The target is a DUF429 domain-containing protein from Candidatus Aramenus sulfurataquae.

Target sequence: MAFIYCGIDLAVRRKTAVGVMEGREVSVNFVKDDEEIVELCKDSRVSAIDSPLSPSRGFRHVDREMLRRGLKVLPPSFMESLVVRALRLSKHLRLIETHPTSSEKLMGLDWRSFTTSKDEFDAVICSLTAFFYDMGKALKISADDGEIYLIDFKVGLSKRGGKYVLEEGAY

Starting minibinder: SSNEEEQRKLEELRKWLVRPLKKRIRELIRYIKEEKDPKELKELKKELKDAEEKLKINENPKAFEEAMRKEEEV

Co-folded model of the target and the binder:
């Protein structure tokens, strides 16, 4: 059986896009409830989430490290409801923090080449981040108050039959 | 000079942050108009007030600069 990796493009007021990677294929599900997210991802080796996993009244030190590198992020204080939800999910899932827009920039990928839904594509990139983290290939950006994992290399990615496929040997 | 470059970077960041705040405020106003559940409506109004306060700071270059400096000192 192949390992499972999830990517969670977390939302509060709209459906959350959840990428489920099994083998080299990623499928995306749009779900509303925490229970649905947990059911999709409970058997993952690790899941990556597009949300701060630590609260802050402004930019965290890890956020400032992102900014120093030219990677624009919002402070957790702009996303308080999202952070609360992410922390609730972290009680049931093994989560790492990621920022798929930054990874897409570093990877040179344009979501418009694959889909009409940025949320769908962000969930795919989050799931790939979980996969590469488990392989020890993810870029780690860290400070005393958090860690953010990114993909900073090119990959071969295609979309076939409504699923995304990470090409073998393409990284 | 390095002071001019630092102020340019802060101004760029400030402007970049204003856009998502304005977008969130517009979305919250729309959700408030459509929401019928009193509990959710109360939470939406609280979020709107918070977003409006943050926008006020970010639209004032001096207030934003002071907030950024104080955050770094902590």
């Amino acid at each position: 059986m192949a390992f499972i990796y999830c990517g969670i493009d977390l939302a509060v007021r709209r459906k959350t896009a959840v990428g489920v990677m099994e083998g080299r294929e990623v499928s995306v599900n749009f779900v509303k409830d925490d229970e649905e997210i947990v059911e999709l991802c409970k058997d993952s080796r690790v899941s990556a989430i597009d949300s701060p996993l630590s609260p802050s009244r402004g930019f965290r030190h890890v956020d400032r490290e992102m900014l120093r590198r030219g990677l624009k992020v919002l402070p957790p204080s702009f996303m308080e409801s999202l952070v609360v939800r992410a922390l609730r999910l972290s009680k049931h899932l093994r989560l790492i923090e990621t920022h798929p827009t930054s990874s897409e920039k570093l990877m040179g990928l344009d979501w418009r080449s694959f889909t009409t839904s940025k949320d769908e594509f962000d969930a795919v990139i989050c799931s790939l981040t979980a996969f590469f983290y488990d392989m020890g290939k993810a870029l780690k950006i860290s400070a005393d108050d958090g860690e953010i994992y990114l993909i900073d290399f090119k990959v071969g990615l295609s979309k076939r039959g409504g699923k995304y496929v990470l090409e073998e040997g393409a990284y | 000079s390095s002071n001019e470059e630092e102020q340019r970077k802060l101004e760029e960041l400030r402007k970049w942050l204003v856009r998502p705040l304005k977008k969130r405020i517009r979305e919250l106003i729309r959700y408030i108009k459509e929401e019928k559940d009193p509990k959710e409506l109360k939470e939406l109004k609280k979020e709107l007030k918070d977003a409006e306060e943050k926008l006020k700071i970010n639209e004032n270059p001096k207030a934003f600069e002071e907030a950024m400096r104080k955050e770094e000192e902590v």

All structures and outcomes here are computed, not measured in an assay.

Trial 1. Binder Leu13, in the first helix, packs against target Phe59 and Leu67; binder Asp50, in the second, sits near the like-charged target Glu80. Are Leu13Tyr and Asp50His predicted to weaken the interaction?

Result: Yes, it weakens, and the starting design remains the incumbent. Tyr13 adds contact with target Lys72 and a hydrogen bond to the Val73 backbone, while His50 grazes Glu80. However, binder Leu17 loses target Phe59, and Met68 and Glu71 lose bonds to target Arg64. The larger ring may displace its neighbours.

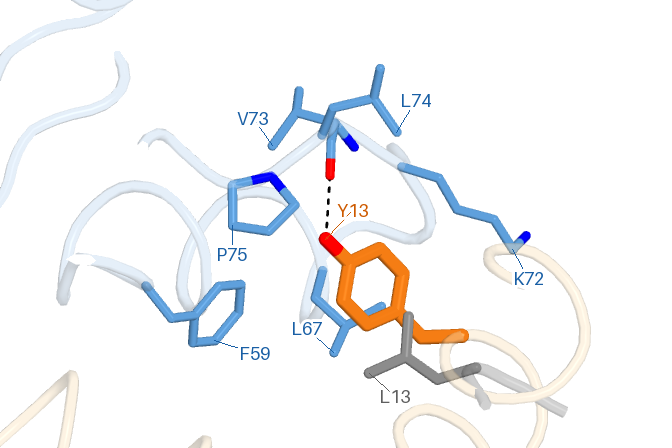
Leu13Tyr near target Phe59, Leu67, Lys72 and Val73, with the old side chain gray, the new orange and target residues blue. Here and below, any dashes link polar atoms that lie close in one sampled model; some don't hold up in repeat predictions, and the text doesn't count them.

Trial 2. Binder Trp16, in the first helix, rests on target loop residues Lys72, Val73 and Leu74. Binder Glu71, in the third, touches target Gly58, hydrogen-bonds to the Phe59 backbone and pairs with Arg64. Is binding predicted to improve with Trp16Val and Glu71Asn?

Result: No, it is far worse, with no reliable placement of the binder. Losing the ring, the charge or both could be responsible.

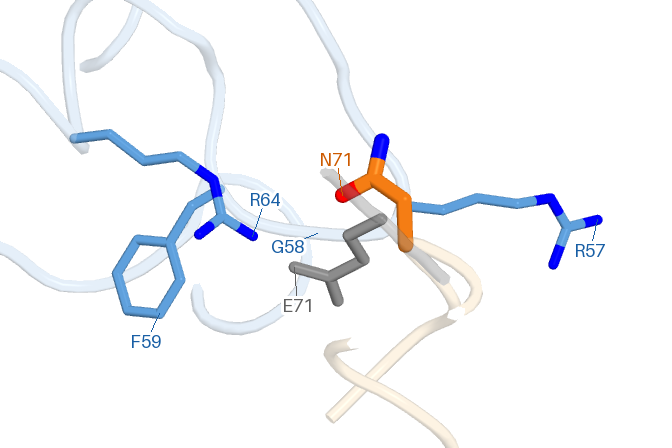
Glu71Asn beside target Gly58, Phe59 and Arg64.

Trial 3. In the binder's second helix, Glu40 forms a salt bridge with target Arg13, while Glu43 has no steady partner. Do Glu40Val and Glu43Met improve the modelled fit?

Result: No, predicted binding worsens sharply, and the binder's position becomes uncertain. Valine cannot pair with arginine, a plausible cause, although Met43 may contribute.

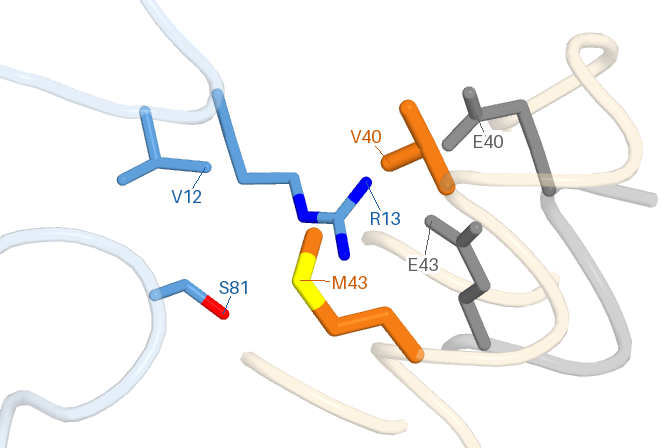
Glu40Val and Glu43Met, overlaid on the earlier pose, near target Val12, Arg13 and Ser81.

Trial 4. Binder Trp16 covers target Lys72 to Leu74, and binder Arg24 hydrogen-bonds to the backbone of target Phe78. How do Trp16Phe and Arg24Met rate for predicted binding?

Result: Beneficial, most likely; this becomes the incumbent. Phe16 keeps the same partners, while Met24 only brushes Phe78. A smaller ring apparently suffices and the hydrogen bond seems dispensable, but neither mutation can be credited alone.

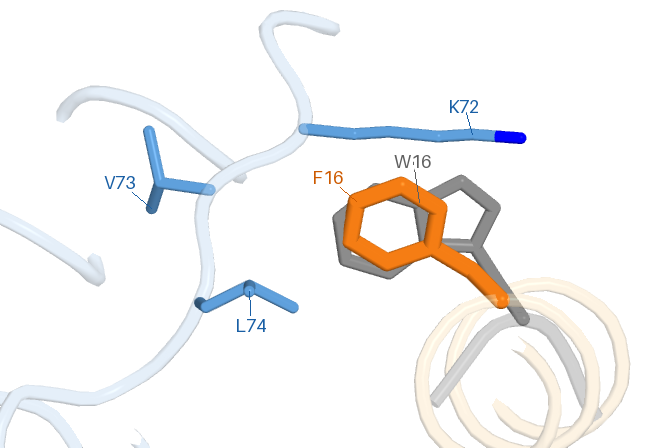
Trp16Phe against target Lys72, Val73 and Leu74.

Trial 5. In the binder's first helix, Leu17 packs against target Phe59 and Phe78, and Leu21 against Phe78. Do Leu17Tyr and Leu21Lys make a better or worse predicted binder?

Result: A much worse one, with no dependable pose. These aromatic target residues probably prefer compact, nonpolar partners to a bulky polar ring or a charge.

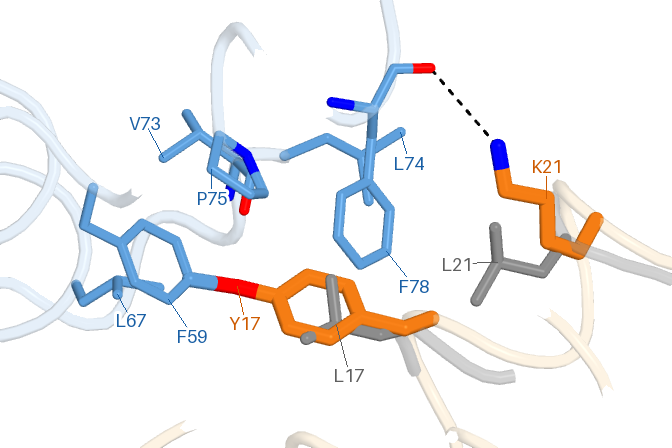
Leu17Tyr and Leu21Lys near target Phe59, Pro75 and Phe78.

Trial 6. Binder Phe16 lies on target Lys72 to Leu74; binder Glu71 touches target Gly58 and bonds to the Phe59 backbone. Would Phe16Thr with Glu71Phe be expected to mature affinity?

Result: No, predicted affinity erodes severely, and no convincing complex emerges. Threonine probably covers too little of the loop, and phenylalanine's side chain cannot supply glutamate's hydrogen bond.

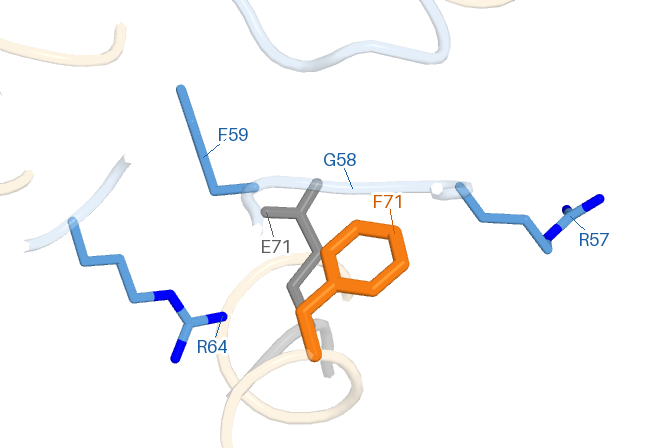
Glu71Phe beside target Gly58, Phe59 and Arg64.

Trial 7. Binder Pro20, within the first helix, packs on target Leu74; binder Asn58, in the second, grazes target Phe78. Are Pro20Ala and Asn58His predicted to weaken the interaction?

Result: No, it tightens, and both mutations enter the incumbent. Ala20 retains Leu74, and His58 packs against Phe78. One like-charge pairing disappears (binder Asp50, target Glu80) and another appears (binder Arg19, target Lys72). Replacing proline may steady the helix by restoring a backbone hydrogen bond.

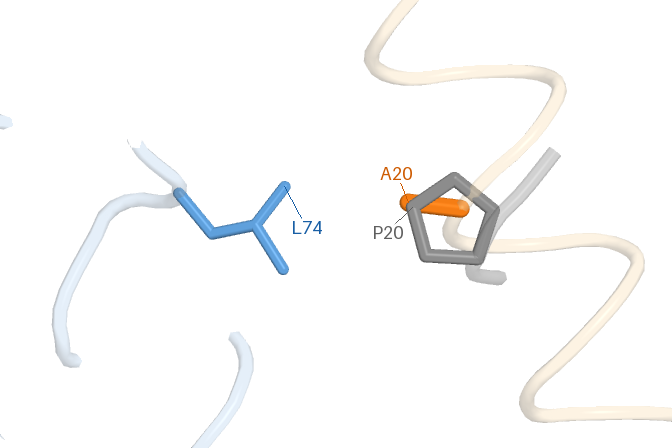
Pro20Ala next to target Leu74.

Trial 8. Binder Phe16 spans target Lys72 to Leu74, and binder Ala20 also touches Leu74. Is binding predicted to improve with Phe16Leu and Ala20Lys?

Result: No, it is much worse. Lys20 still meets Leu74, but Leu16 reaches only Lys72, and binder Met24 loses target Phe78. Leucine seems unable to replace the ring's broad face, though the lysine may also interfere.

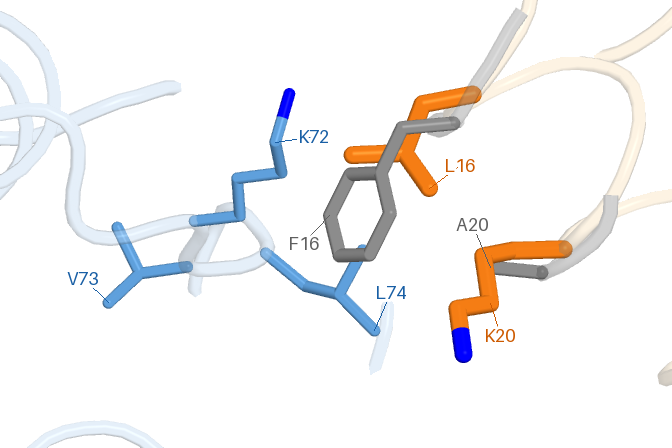
Phe16Leu and Ala20Lys along target Lys72, Val73 and Leu74.

Trial 9. Binder Phe16 covers target Lys72 to Leu74, His58 meets target Phe78, and Glu71 engages target Gly58, Phe59 and Arg64. Do Phe16Asp, His58Tyr and Glu71Ser improve the modelled fit?

Result: No, predicted binding deteriorates greatly. Asp16 forms a salt bridge with Lys72 but abandons Val73 and Leu74. Tyr58 keeps Phe78, while Ser71 manages only a hydrogen bond to Arg64. The new charge pair apparently cannot repay these losses.

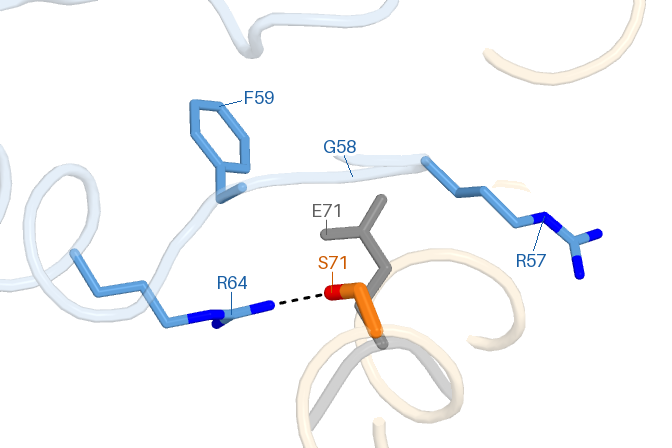
Glu71Ser near target Gly58, Phe59 and Arg64.

Trial 10. Binder Glu6 has no steady target contact, and binder His58 packs on target Phe78. How do Glu6Lys and His58Asn rate for predicted binding?

Result: Neutral, most likely, so the incumbent stays. Lys6 finds no partner, and Asn58 scarcely reaches Phe78. Since undoing the histidine costs little, Ala20 probably supplied the gain in trial 7, unless Lys6 masks a loss.

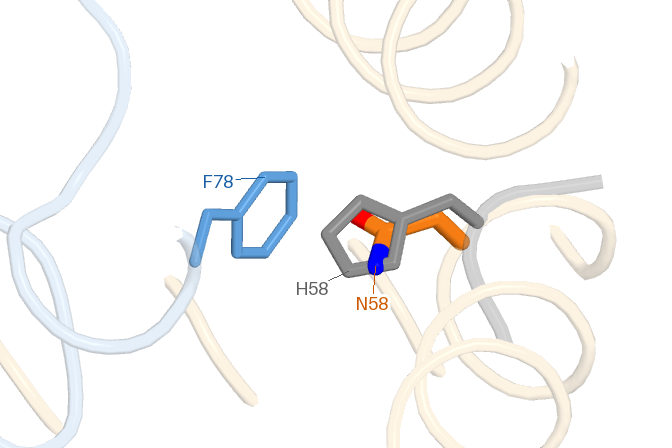
His58Asn beside target Phe78.

Trial 11. Binder Pro38 and Glu53, in the second helix, and Glu65, in the third, lack steady target contacts. Do Pro38Lys, Glu53Asp and Glu65Lys make a better or worse predicted binder?

Result: Neither; it stays comparable, and the incumbent stands. The replacements also leave the target alone, which probably explains the tolerance.

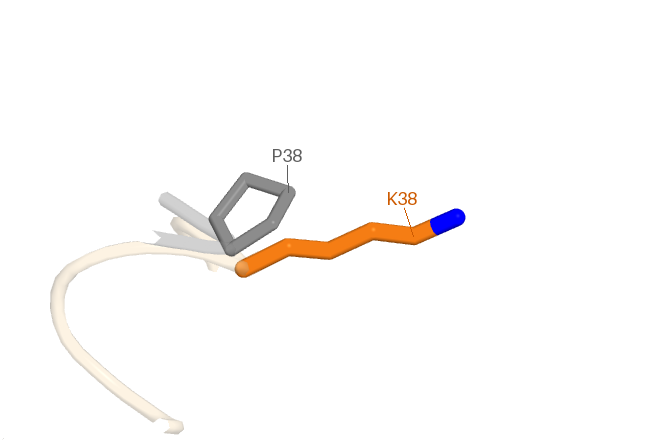
Pro38Lys, with no target residue close enough to draw.

Trial 12. Binder Ala51 in the second helix, Ala67 in the third and Val74 at the chain's end make no lasting target contact. Would Ala51Lys, Ala67Leu and Val74Gln be expected to mature affinity?

Result: Yes, predicted affinity rises, and this becomes the incumbent. Lys51 packs against target Phe78, Gln74 brushes target His61, and binder Leu67 has no steady target partner. Binder Glu72 loses its salt bridge with target Arg64. Lysine's hydrocarbon stem may help enclose Phe78, though its contribution is not isolated.

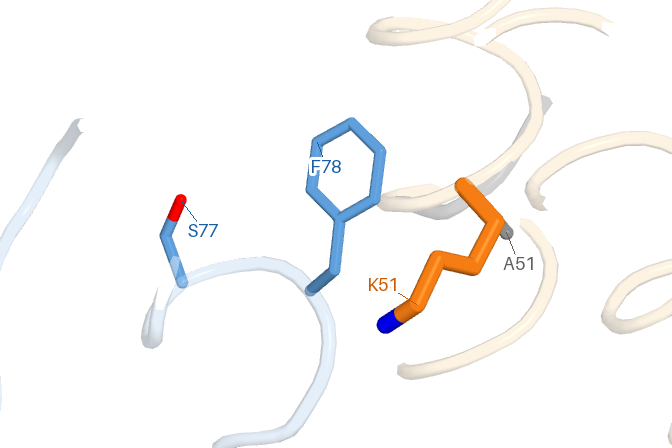
Ala51Lys near target Ser77 and Phe78.

Trial 13. Neither Asn3, near the binder's start, nor its Pro38 steadily touches the target. Are Asn3Ser and Pro38Lys predicted to weaken the interaction?

Result: No, it is essentially unaffected, and neither is kept. Both new side chains remain outside the interface.

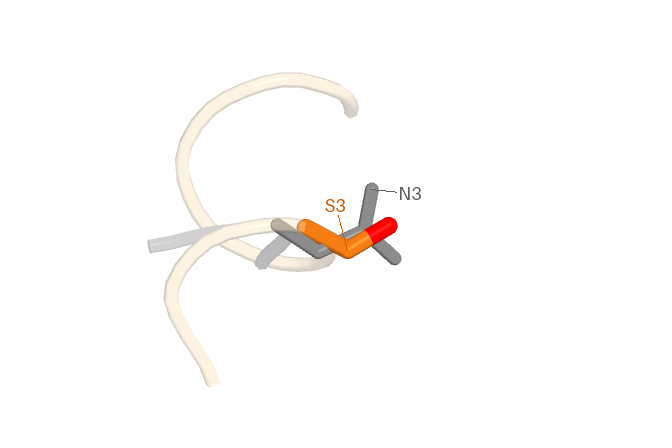
Asn3Ser, with no target residue near enough to show.

Trial 14. Binder Leu17 contacts target Phe59 and Phe78, and binder Glu40 pairs with target Arg13. Is binding predicted to improve with Leu17His and Glu40Asp?

Result: No, it is far worse. His17 keeps both phenylalanines and adds target Pro75, but may be too polar for that setting. Asp40 loses Arg13, suggesting that reach matters as well as charge.

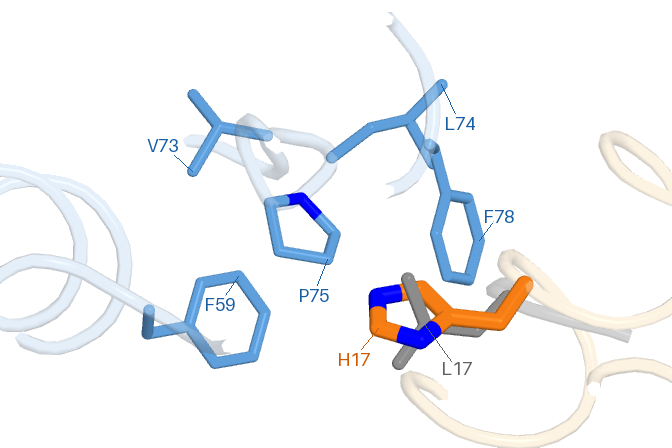
Leu17His among target Phe59, Pro75 and Phe78.

Trial 15. Binder Phe16 covers target Lys72 to Leu74, Leu17 meets target Phe59 and Phe78, and Met24 also packs on Phe78. Do Phe16Ile, Leu17Arg and Met24Ile improve the modelled fit?

Result: No, predicted binding falls steeply. Ile16 retains only Lys72, Ile24 hardly touches Phe78, and Arg17 adds target Pro75 but brings charge into a nonpolar patch, probably at a cost. The salt bridge between binder Glu40 and target Arg13 also disappears.

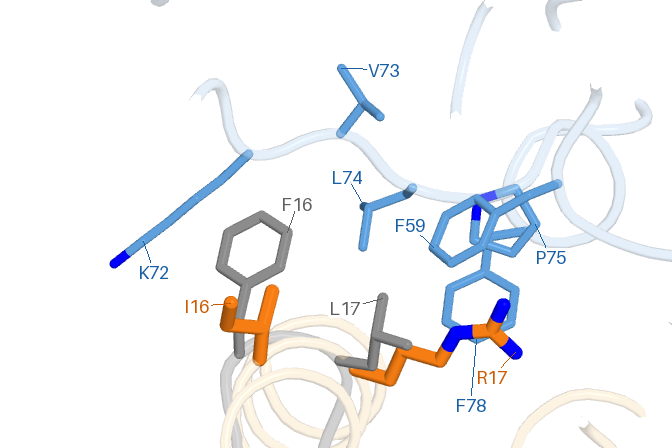
Leu17Arg and Phe16Ile near target Phe59, Lys72, Leu74 and Phe78.

The best design comes from trial 12 and carries Trp16Phe, Pro20Ala, Arg24Met, Ala51Lys, Asn58His, Ala67Leu and Val74Gln. It is predicted to bind far better than the start, with a confidently modelled interface.

Final sequence: SSNEEEQRKLEELRKFLVRALKKMIRELIRYIKEEKDPKELKELKKELKDKEEKLKIHENPKAFEELMRKEEEQ

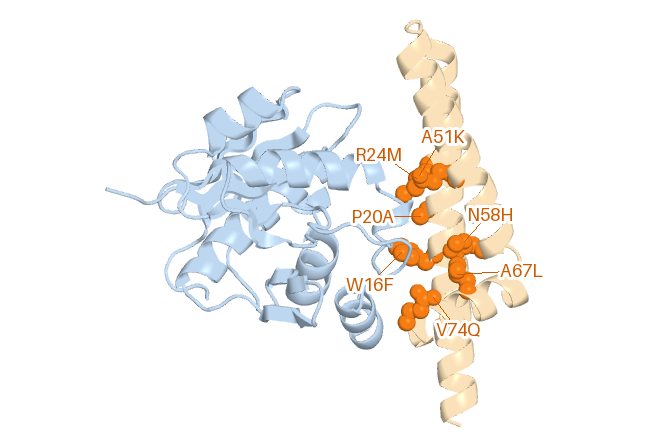
The final complex, with the target pale blue, the binder pale orange and changed side chains as orange spheres.

The predictions favor a nonpolar face on the binder's first helix: Leu13 and Leu17 against target Phe59, an aromatic ring at 16 across target Lys72 to Leu74, and a small, helix-friendly alanine at 20. Target Phe78 is best surrounded, here by binder Leu17, Leu21, Met24, Lys51, Lys54 and His58, though the histidine appears optional. At the edges, they favor glutamates at binder positions 40 and 71, long enough to pair with target Arg13 and Arg64.

They disfavor nonaromatic residues at binder position 16, polar or charged ones at 17, and replacing either glutamate, although each such mutation was tested only alongside others. Changes confined to positions away from the target make little predicted difference, and new contacts seem not to help when established ones are lost.